# Side-chain choices in a minibinder for FliW

The flagellar assembly factor FliW from Shouchella clausii presents a mixed surface of hydrophobic side chains, charged groups and exposed backbone. A binder has to cover the greasy parts while giving the polar groups it buries partners to replace the water they lose.

Target sequence: MQLETSYLGTVKYKQEDIIVFQGGLPGFPEETEFILLPFNEQPPFYILQSVRTKEIGFVCINPFLFWPDYEVELADSVVRQLSAESEQDVAIFVFLTIQQPFSKSTANLRAPIAVHAKKRFAKQLMLDGERYSLKAPIHTAGKGGR

Starting minibinder, 92 residues: SFTYPGSNDDQGLAPKPEENVEDEDENDVLLEEILEDFDRLLAEAKTEDERRDLAEESIEKVFAIAKNPKRALRLAFKIYSKMLQAEPAARQ

Backbone model:
Amino acid sequence: MQLETSYLGTVKYKQEDIIVFQGGLPGFPEETEFILLPFNEQPPFYILQSVRTKEIGFVCINPFLFWPDYEVELADSVVRQLSAESEQDVAIFVFLTIQQPFSKSTANLRAPIAVHAKKRFAKQLMLDGERYSLKAPIHTAGKGGR
Amino acid sequence: SFTYPGSNDDQGLAPKPEENVEDEDENDVLLEEILEDFDRLLAEAKTEDERRDLAEESIEKVFAIAKNPKRALRLAFKIYSKMLQAEPAARQ
Repeated sequence: MQLETSYLGTVKYKQEDIIVFQGGLPGFPEETEFILLPFNEQPPFYILQSVRTKEIGFVCINPFLFWPDYEVELADSVVRQLSAESEQDVAIFVFLTIQQPFSKSTANLRAPIAVHAKKRFAKQLMLDGERYSLKAPIHTAGKGGR
Repeated sequence: SFTYPGSNDDQGLAPKPEENVEDEDENDVLLEEILEDFDRLLAEAKTEDERRDLAEESIEKVFAIAKNPKRALRLAFKIYSKMLQAEPAARQ
């Protein structure tokens, strides 16, 4: 199967690659099927690309390569929605908003995306409290920034 | 709370990139020179701060020269990724 994307051109994918957000993403309730596409051969940068709508793609990152102490707690309801049996079933990503200069780009550490690594159910979470920023600058990564 | 490995593992969620048509830029010769200079200087950098400053400077040059925004973003991610993976023992 082929998919037109806004950042990576035309890409090939398989049905088994599709990630399903039950109820869609916040702000995009009609967008339930996505593909996670790498920007380069190596992480941490990806596009979460809508299968339905080529103009809808979100830059996201593996936050643990930027903030090794980052923690995500999954509420019991989220665990059930993802059909997760352990934390090893789940991968975590966060959205990145690109800025100029690039080092001021920000990650939404308060609202991570949890994905079941095998079943590919996904949900965007909202973490409690003020421990993590909605707009954490990536230039603070590796220094214990939040 | 979950604790994840500090590695680059997406757990197979992302498909392997196929050989693809990359976006081109009329200034690709200059952009490749920026990458080559970055690689050379990165290998010589001694601290995490020096590596970060080098990456930021190189990325600013990419955005200043590139005419194709998609190409510029791909190169910026490549530079930043290399900076993050350089010298694991220098991480503080």

The binder meets FliW through an N-terminal strand, a long loop and its second and third helices. All structures and binding effects here are computed, and none is measured. Each variant is made from, and compared with, the best design so far, called the working design.

1. Carrying P15W/P17Y/D23M, the binder is predicted to bind about as well as the starting design, which remains the working design. In the binder's loop, Trp15 hydrogen-bonds to the backbone of target Lys12 and Leu36, Tyr17 to that of target Pro38 through Asn40, and Met23 meets target Tyr7. Losses elsewhere, including binder Ala14 against target Leu36, may offset these additions.

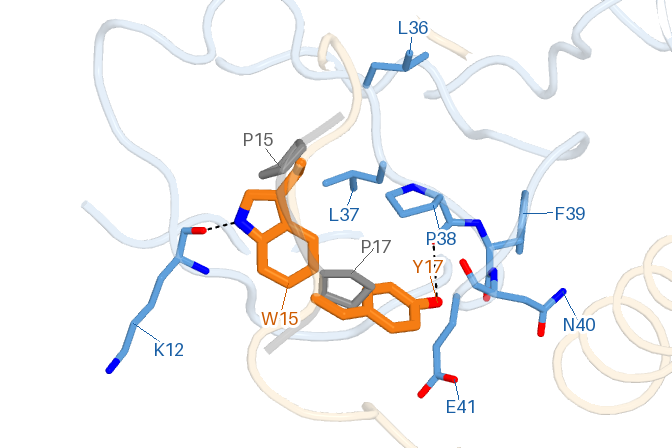
P15W and P17Y near target Lys12, Leu36 and Pro38, with old side chains gray, new ones orange and target residues blue. Only one of the repeated predictions is pictured each time, with dashes for its possible hydrogen bonds; some don't hold up in repeat predictions, and the text doesn't count them.

2. For L13F/E26P/E56L/K78E, predicted affinity stays level, and the working design stands. Binder Phe13 reaches target Leu36 but gives up Val115, Ala117 and a hydrogen bond to Arg120. Binder Leu56 trades a hydrogen bond to target Ser103 for wider packing. The pose shifts, and the exchanges appear to cancel.

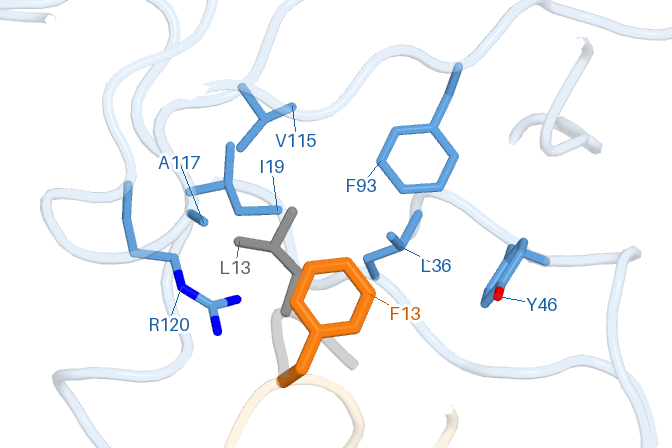
L13F among target Leu36, Phe93, Val115 and Arg120.

3. Variant Y4D/N8F/K70I/Q92T has similar computed affinity and is set aside. Binder strand position 4 exchanges packing against target Phe64, Val90 and Ile92 for a hydrogen bond to Asn62. In a shifted pose, binder Phe8 settles against target Leu36, Ala91 and Val115, perhaps making up for the lost ring.

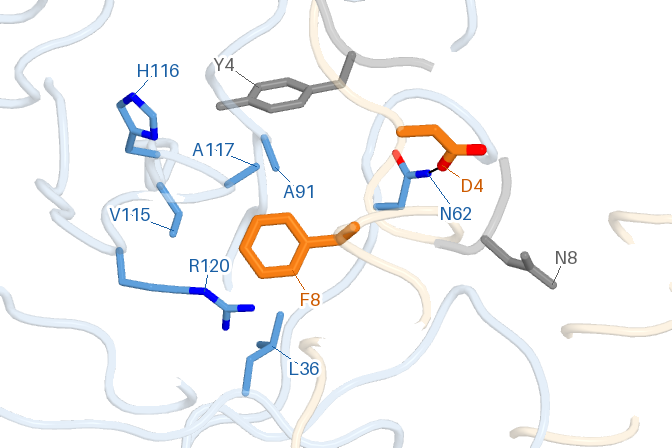
N8F and Y4D near target Leu36, Asn62 and Val115, with the old binder overlaid on the new pose.

4. With F2R/N8L/E60D, the modelled interaction is stronger, and this becomes the working design. Binder Arg2 pairs its backbone with target Leu74. In the loop, binder Leu8 covers target Phe64 and Leu65, where asparagine made little contact, and on helix 2, binder Asp60 hydrogen-bonds to the backbone of target Phe102. Any of the three could contribute.

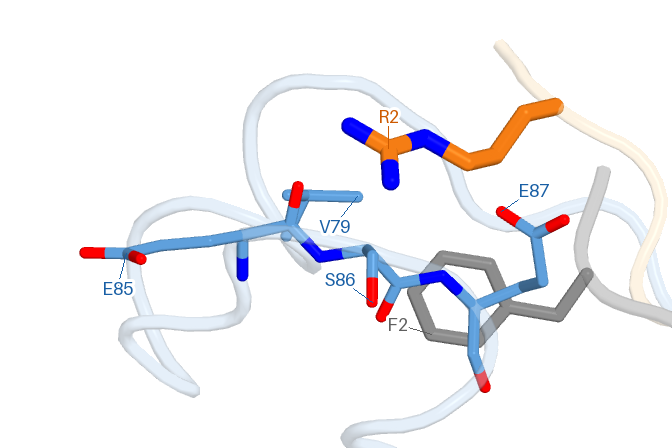
F2R near target Val79, Glu85 and Glu87, with the old binder overlaid on the new pose.

5. For A14W/E56H/Q85T, expected affinity holds steady, and nothing is kept. Binder Trp14 leaves target Pro38 and Tyr46 for Phe93 and Arg120, while binder His56 lacks the hydrogen bond to target His139. The pose moves and the backbone pairing with target Leu74 is lost, which may offset the larger ring's packing.

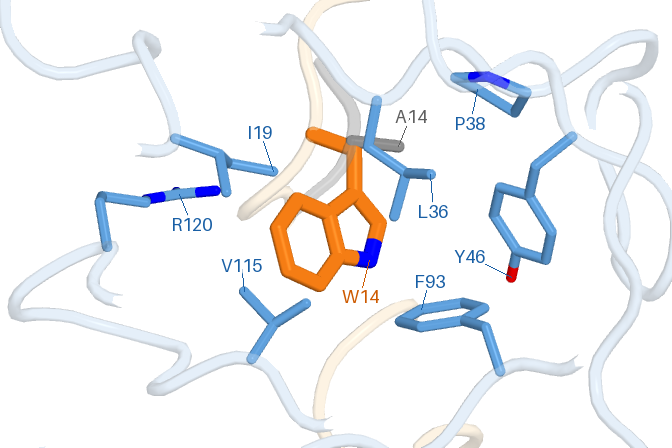
A14W among target Leu36, Tyr46, Phe93 and Arg120.

6. Variant P5G/L8N/E87I is similar in predicted affinity and is not adopted. Binder Asn8 retains a backbone hydrogen bond to target Asn62 and contact with Leu65, but lets go of Phe64. Binder positions 5 and 87 make little or no contact, so leucine seems dispensable at position 8 in this combination.

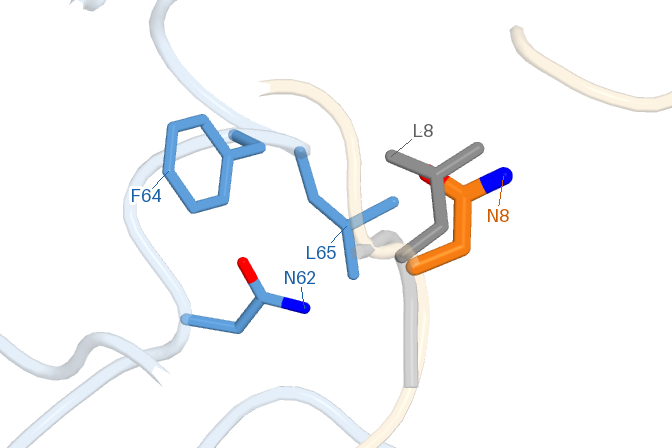
L8N beside target Asn62, Phe64 and Leu65.

7. Carrying G12Q/D49Q/I59H/K70Q, the binder forms a far weaker predicted interaction, and the variant is dropped. Binder His59 puts a polar ring against target Phe102, and binder Gln12 may restrict a loop that glycine left flexible. The strand also loses hydrogen bonds to target Leu74, Asp76 and Glu85. No single mutation can be blamed.

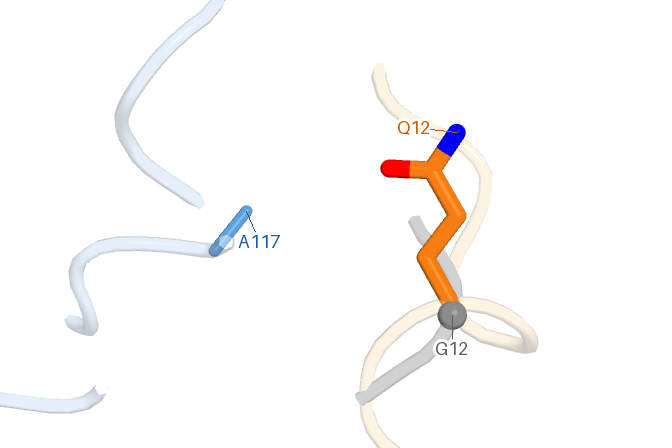
G12Q near target Ala117.

8. For S7N, computed affinity is about unchanged, so serine stays. Binder Asn7 hydrogen-bonds to target Asn62 and the Ile92 backbone while resting against Phe64 and Ala91. An amide suits these polar partners, but the binder's N-terminus loses hydrogen bonds to target Asp76 and Glu85, possibly balancing the gain.

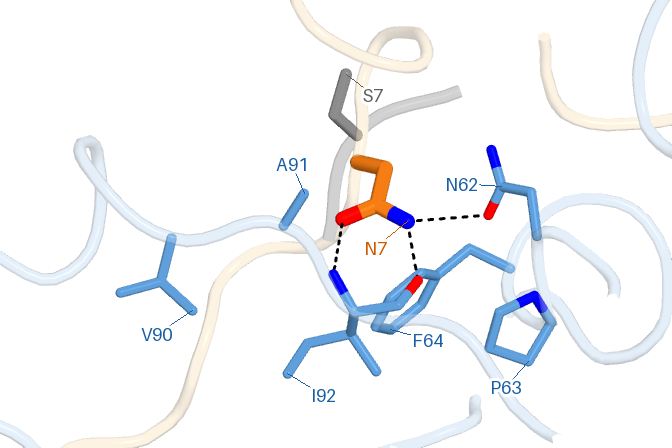
S7N among target Asn62, Phe64, Ala91 and Ile92.

9. Variant P5G/N20G/D60E has lower predicted affinity and is discarded. Binder Glu60, one methylene longer than aspartate, loses the hydrogen bond to the backbone of target Phe102 and only grazes Pro101. Side-chain length may matter here, although two new glycines could also make the loop costlier to order.

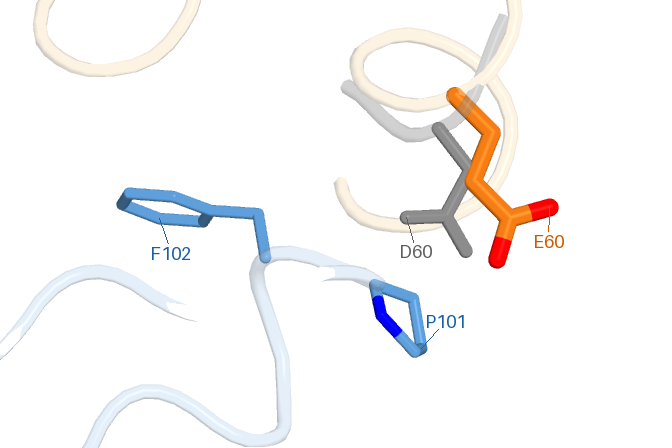
D60E beside target Pro101 and Phe102.

10. With R2F/P5G/L13I, the modelled interaction is slightly stronger, and all three mutations enter the working design. Binder Phe2 preserves the backbone pairing with target Leu74 and lays its ring against Leu74, Val79 and Ala84. Binder Ile13 adds target Ile19 and Leu36 to its hydrophobic neighbours. Better nonpolar coverage at either site could explain the small gain.

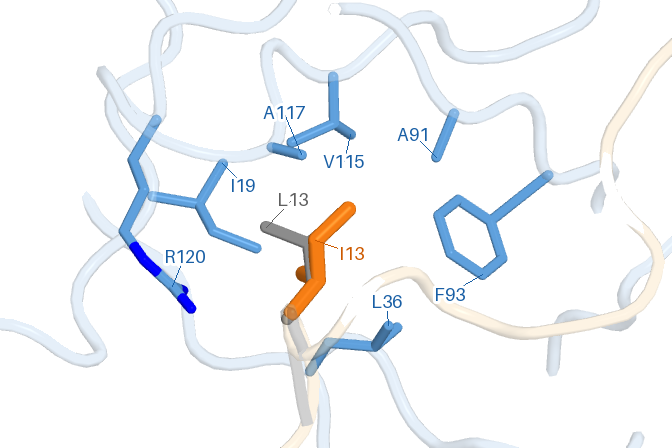
L13I among target Ile19, Leu36, Phe93 and Val115.

11. For L8N/E18P/I59V/F63Y, predicted affinity rises, giving a new working design. Binder Asn8 now hydrogen-bonds to target Asn62 and the Ile92 backbone, an arrangement absent in variant 6. Binder Pro18 rests on target Leu8 and Val11, a nonpolar patch poorly suited to glutamate. Binder Val59 and Tyr63 stay against target Phe102 and Gln100, respectively. The loop mutations are plausible contributors, but neither is isolated.

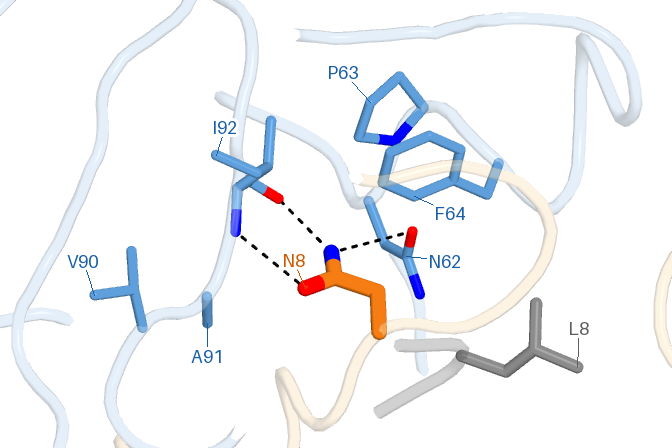
L8N near target Asn62, Phe64 and Ile92, with the old binder overlaid on the new pose.

12. Variant G12P has lower computed affinity, so glycine stays. Proline adds contacts with target Gln88, Val90, Ala91 and Ala117, yet binder Asn8 loses its hold on target Asn62 and Phe64. The rigid ring probably reshapes the loop at the expense of nearby interactions.

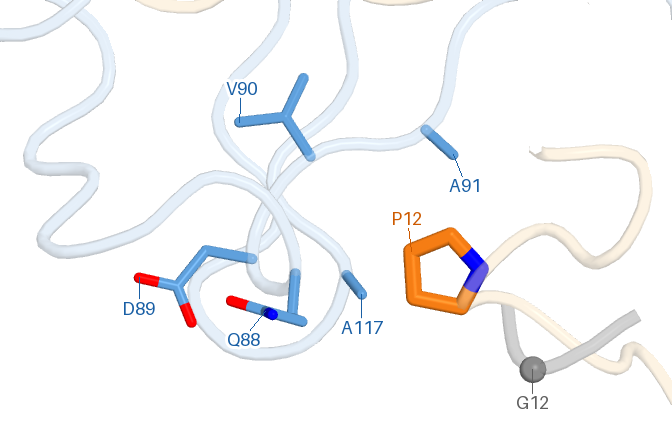
G12P near target Gln88, Val90, Ala91 and Ala117.

13. Carrying Y4H/I13F/Y80M, the binder is predicted to bind more weakly, and the working design stands. Binder His4 and Phe13 remain well engaged, but Met80 on helix 3 loses tyrosine's contacts with target Phe66 and Ile138. A thin side chain may cover this hydrophobic patch less well, though the loop also loses hydrogen bonds to target Asn62.

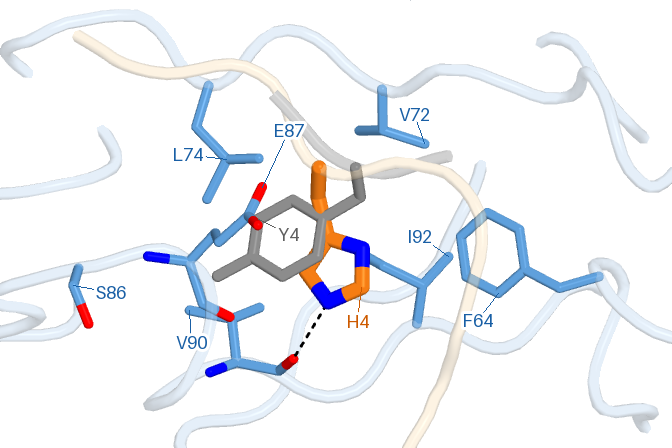
Y4H among target Phe64, Val72, Val90 and Ile92.

14. For K78E, expected affinity rises slightly, and the mutation joins the working design. On binder helix 3, lysine and glutamate alike only brush target Asn40. The contacts do not explain the gain.

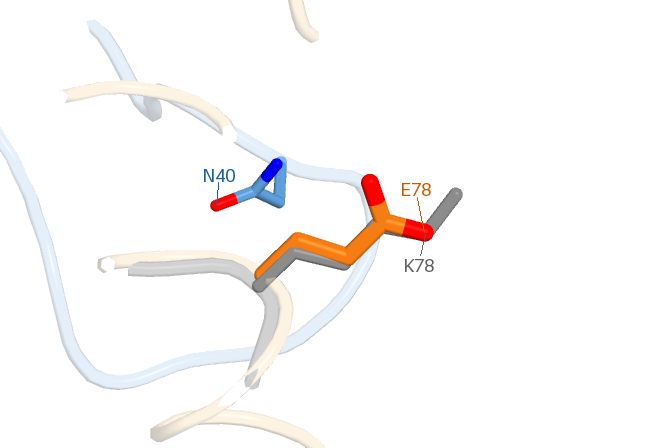
K78E near target Asn40.

15. Variant F2L/A14P/Q85F has lower predicted affinity and is set aside. The pose shifts, and the binder's strand loses its backbone pairing with target Val72 and Leu74. Binder Pro14 gives up target Leu36 and Tyr46, while binder Phe85 cannot replace glutamine's hydrogen bond to the backbone of target Pro43. Each loss may count.

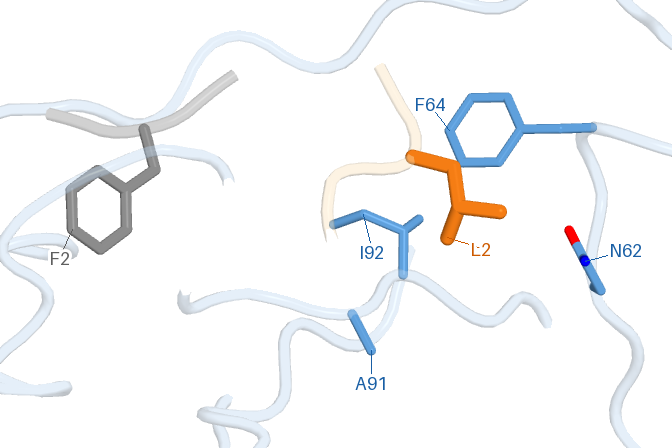
F2L near target Asn62, Phe64 and Ile92, with the old binder overlaid on the new pose.

16. With F2L/I13F/E56L, the modelled interaction is weaker, and nothing is carried forward. Binder Leu2 keeps its backbone pairing but no longer reaches target Glu85 or Glu87. Binder Phe13 loses the backbone hydrogen bond to target Arg120, and binder Leu56 loses glutamate's bond to target His139. Added hydrophobic bulk apparently fails to repay these losses.

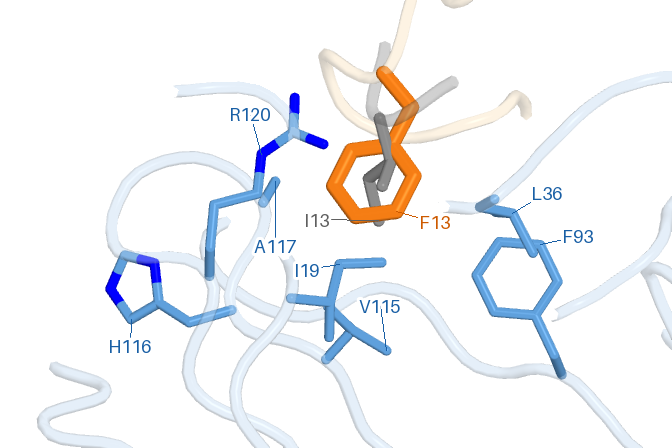
I13F among target Leu36, Phe93, Val115 and Arg120.

17. For P18R, computed affinity falls, so proline stays. Binder Arg18 finds no lasting partner, leaving target Leu8 and Val11 behind, and binder Asn8 loses its hydrogen bond to target Asn62. This single mutation suggests that proline helps through nonpolar packing, loop stiffness or both.

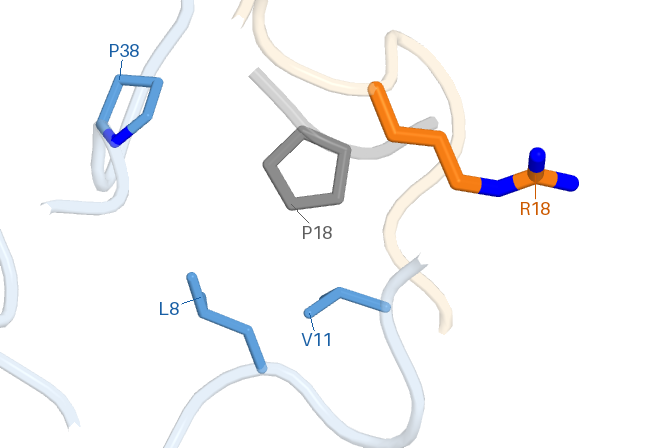
P18R near target Leu8, Val11 and Pro38.

18. Variant Y80W has similar predicted affinity, and tyrosine is retained. Binder Trp80 keeps target Phe45, Phe66, Phe102 and Ile138 and adds Ser103. The patch seems to accept either aromatic residue without rewarding extra size.

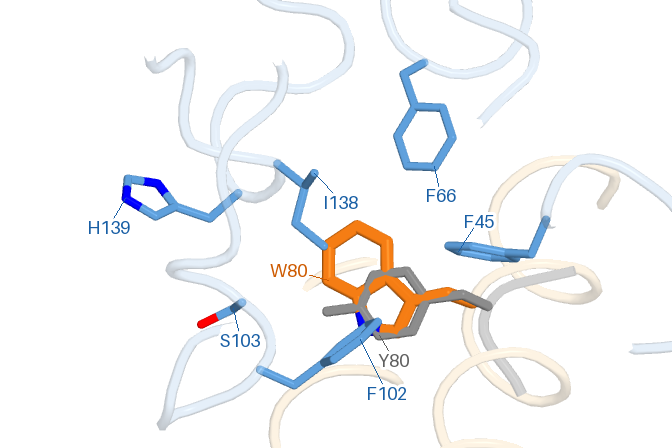
Y80W among target Phe45, Phe66, Phe102 and Ile138.

19. Carrying D10M/P15V/P18Y, the binder forms a weaker predicted interaction, and the variant is dropped. Binder Met10 packs more widely but forfeits aspartate's hydrogen bonds to target Tyr46 and Asn62. Binder Val15 gains a backbone bond to target Leu36, and binder Tyr18 retains proline's partners. The lost polar bonds or a looser loop may outweigh the new contacts.

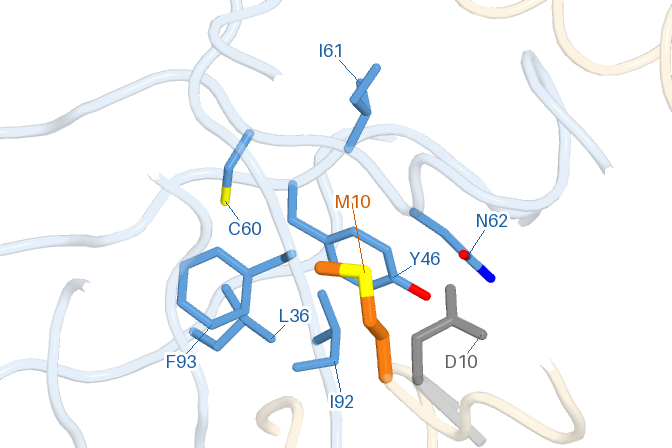
D10M among target Leu36, Tyr46, Asn62 and Phe93.

The best design overall is variant 14, which differs from the start by P5G/L13I/E18P/I59V/E60D/F63Y/K78E. It is predicted to bind far better than the starting design, and its interface is modelled with confidence.

Final sequence: SFTYGGSNDDQGIAPKPPENVEDEDENDVLLEEILEDFDRLLAEAKTEDERRDLAEESVDKVYAIAKNPKRALRLAFEIYSKMLQAEPAARQ

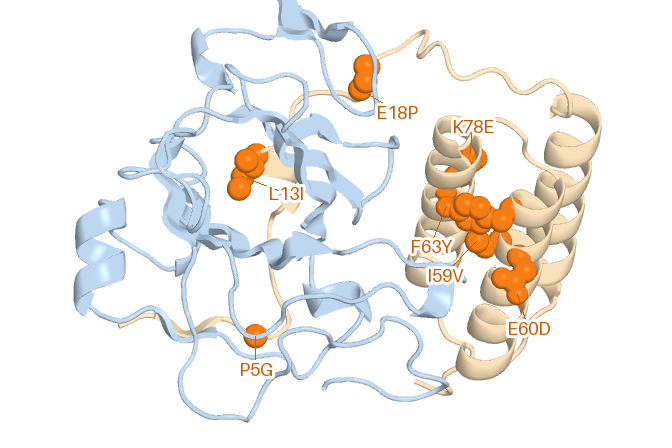
The whole final complex, with the target pale blue, the binder pale orange and side chains that differ from the start as orange spheres.

Against FliW, the predictions favor a binder strand that pairs with the backbone of target Val72 and Leu74 and carries aromatic residues at positions 2 and 4, although some combinations tolerate charged ones. In the binder's loop, they favor short polar Asn8 and Asp10 around target Asn62, flexible Gly12, branched Ile13 against target Leu36, Phe93 and Val115, and Pro18 on target Leu8 and Val11.

On the binder's helices, the favored design surrounds target Phe102 with aliphatic Val59 and Leu73 and aromatic Tyr63, Phe77 and Tyr80, with tryptophan also acceptable at position 80. Binder Leu73 and Phe77 are never varied, so their role is inferred from contacts alone. Binder Glu56 and Gln85 supply hydrogen bonds to target His139 and Pro43, respectively.

The predictions disfavor proline at binder position 12 and arginine at 18. Less certainly, because they come with other mutations, they disfavor leucine at 2, histidine at 59 and methionine at 10 or 80. Across this site, extra packing seldom improves predicted binding when it costs hydrogen bonds that position the strand and loop.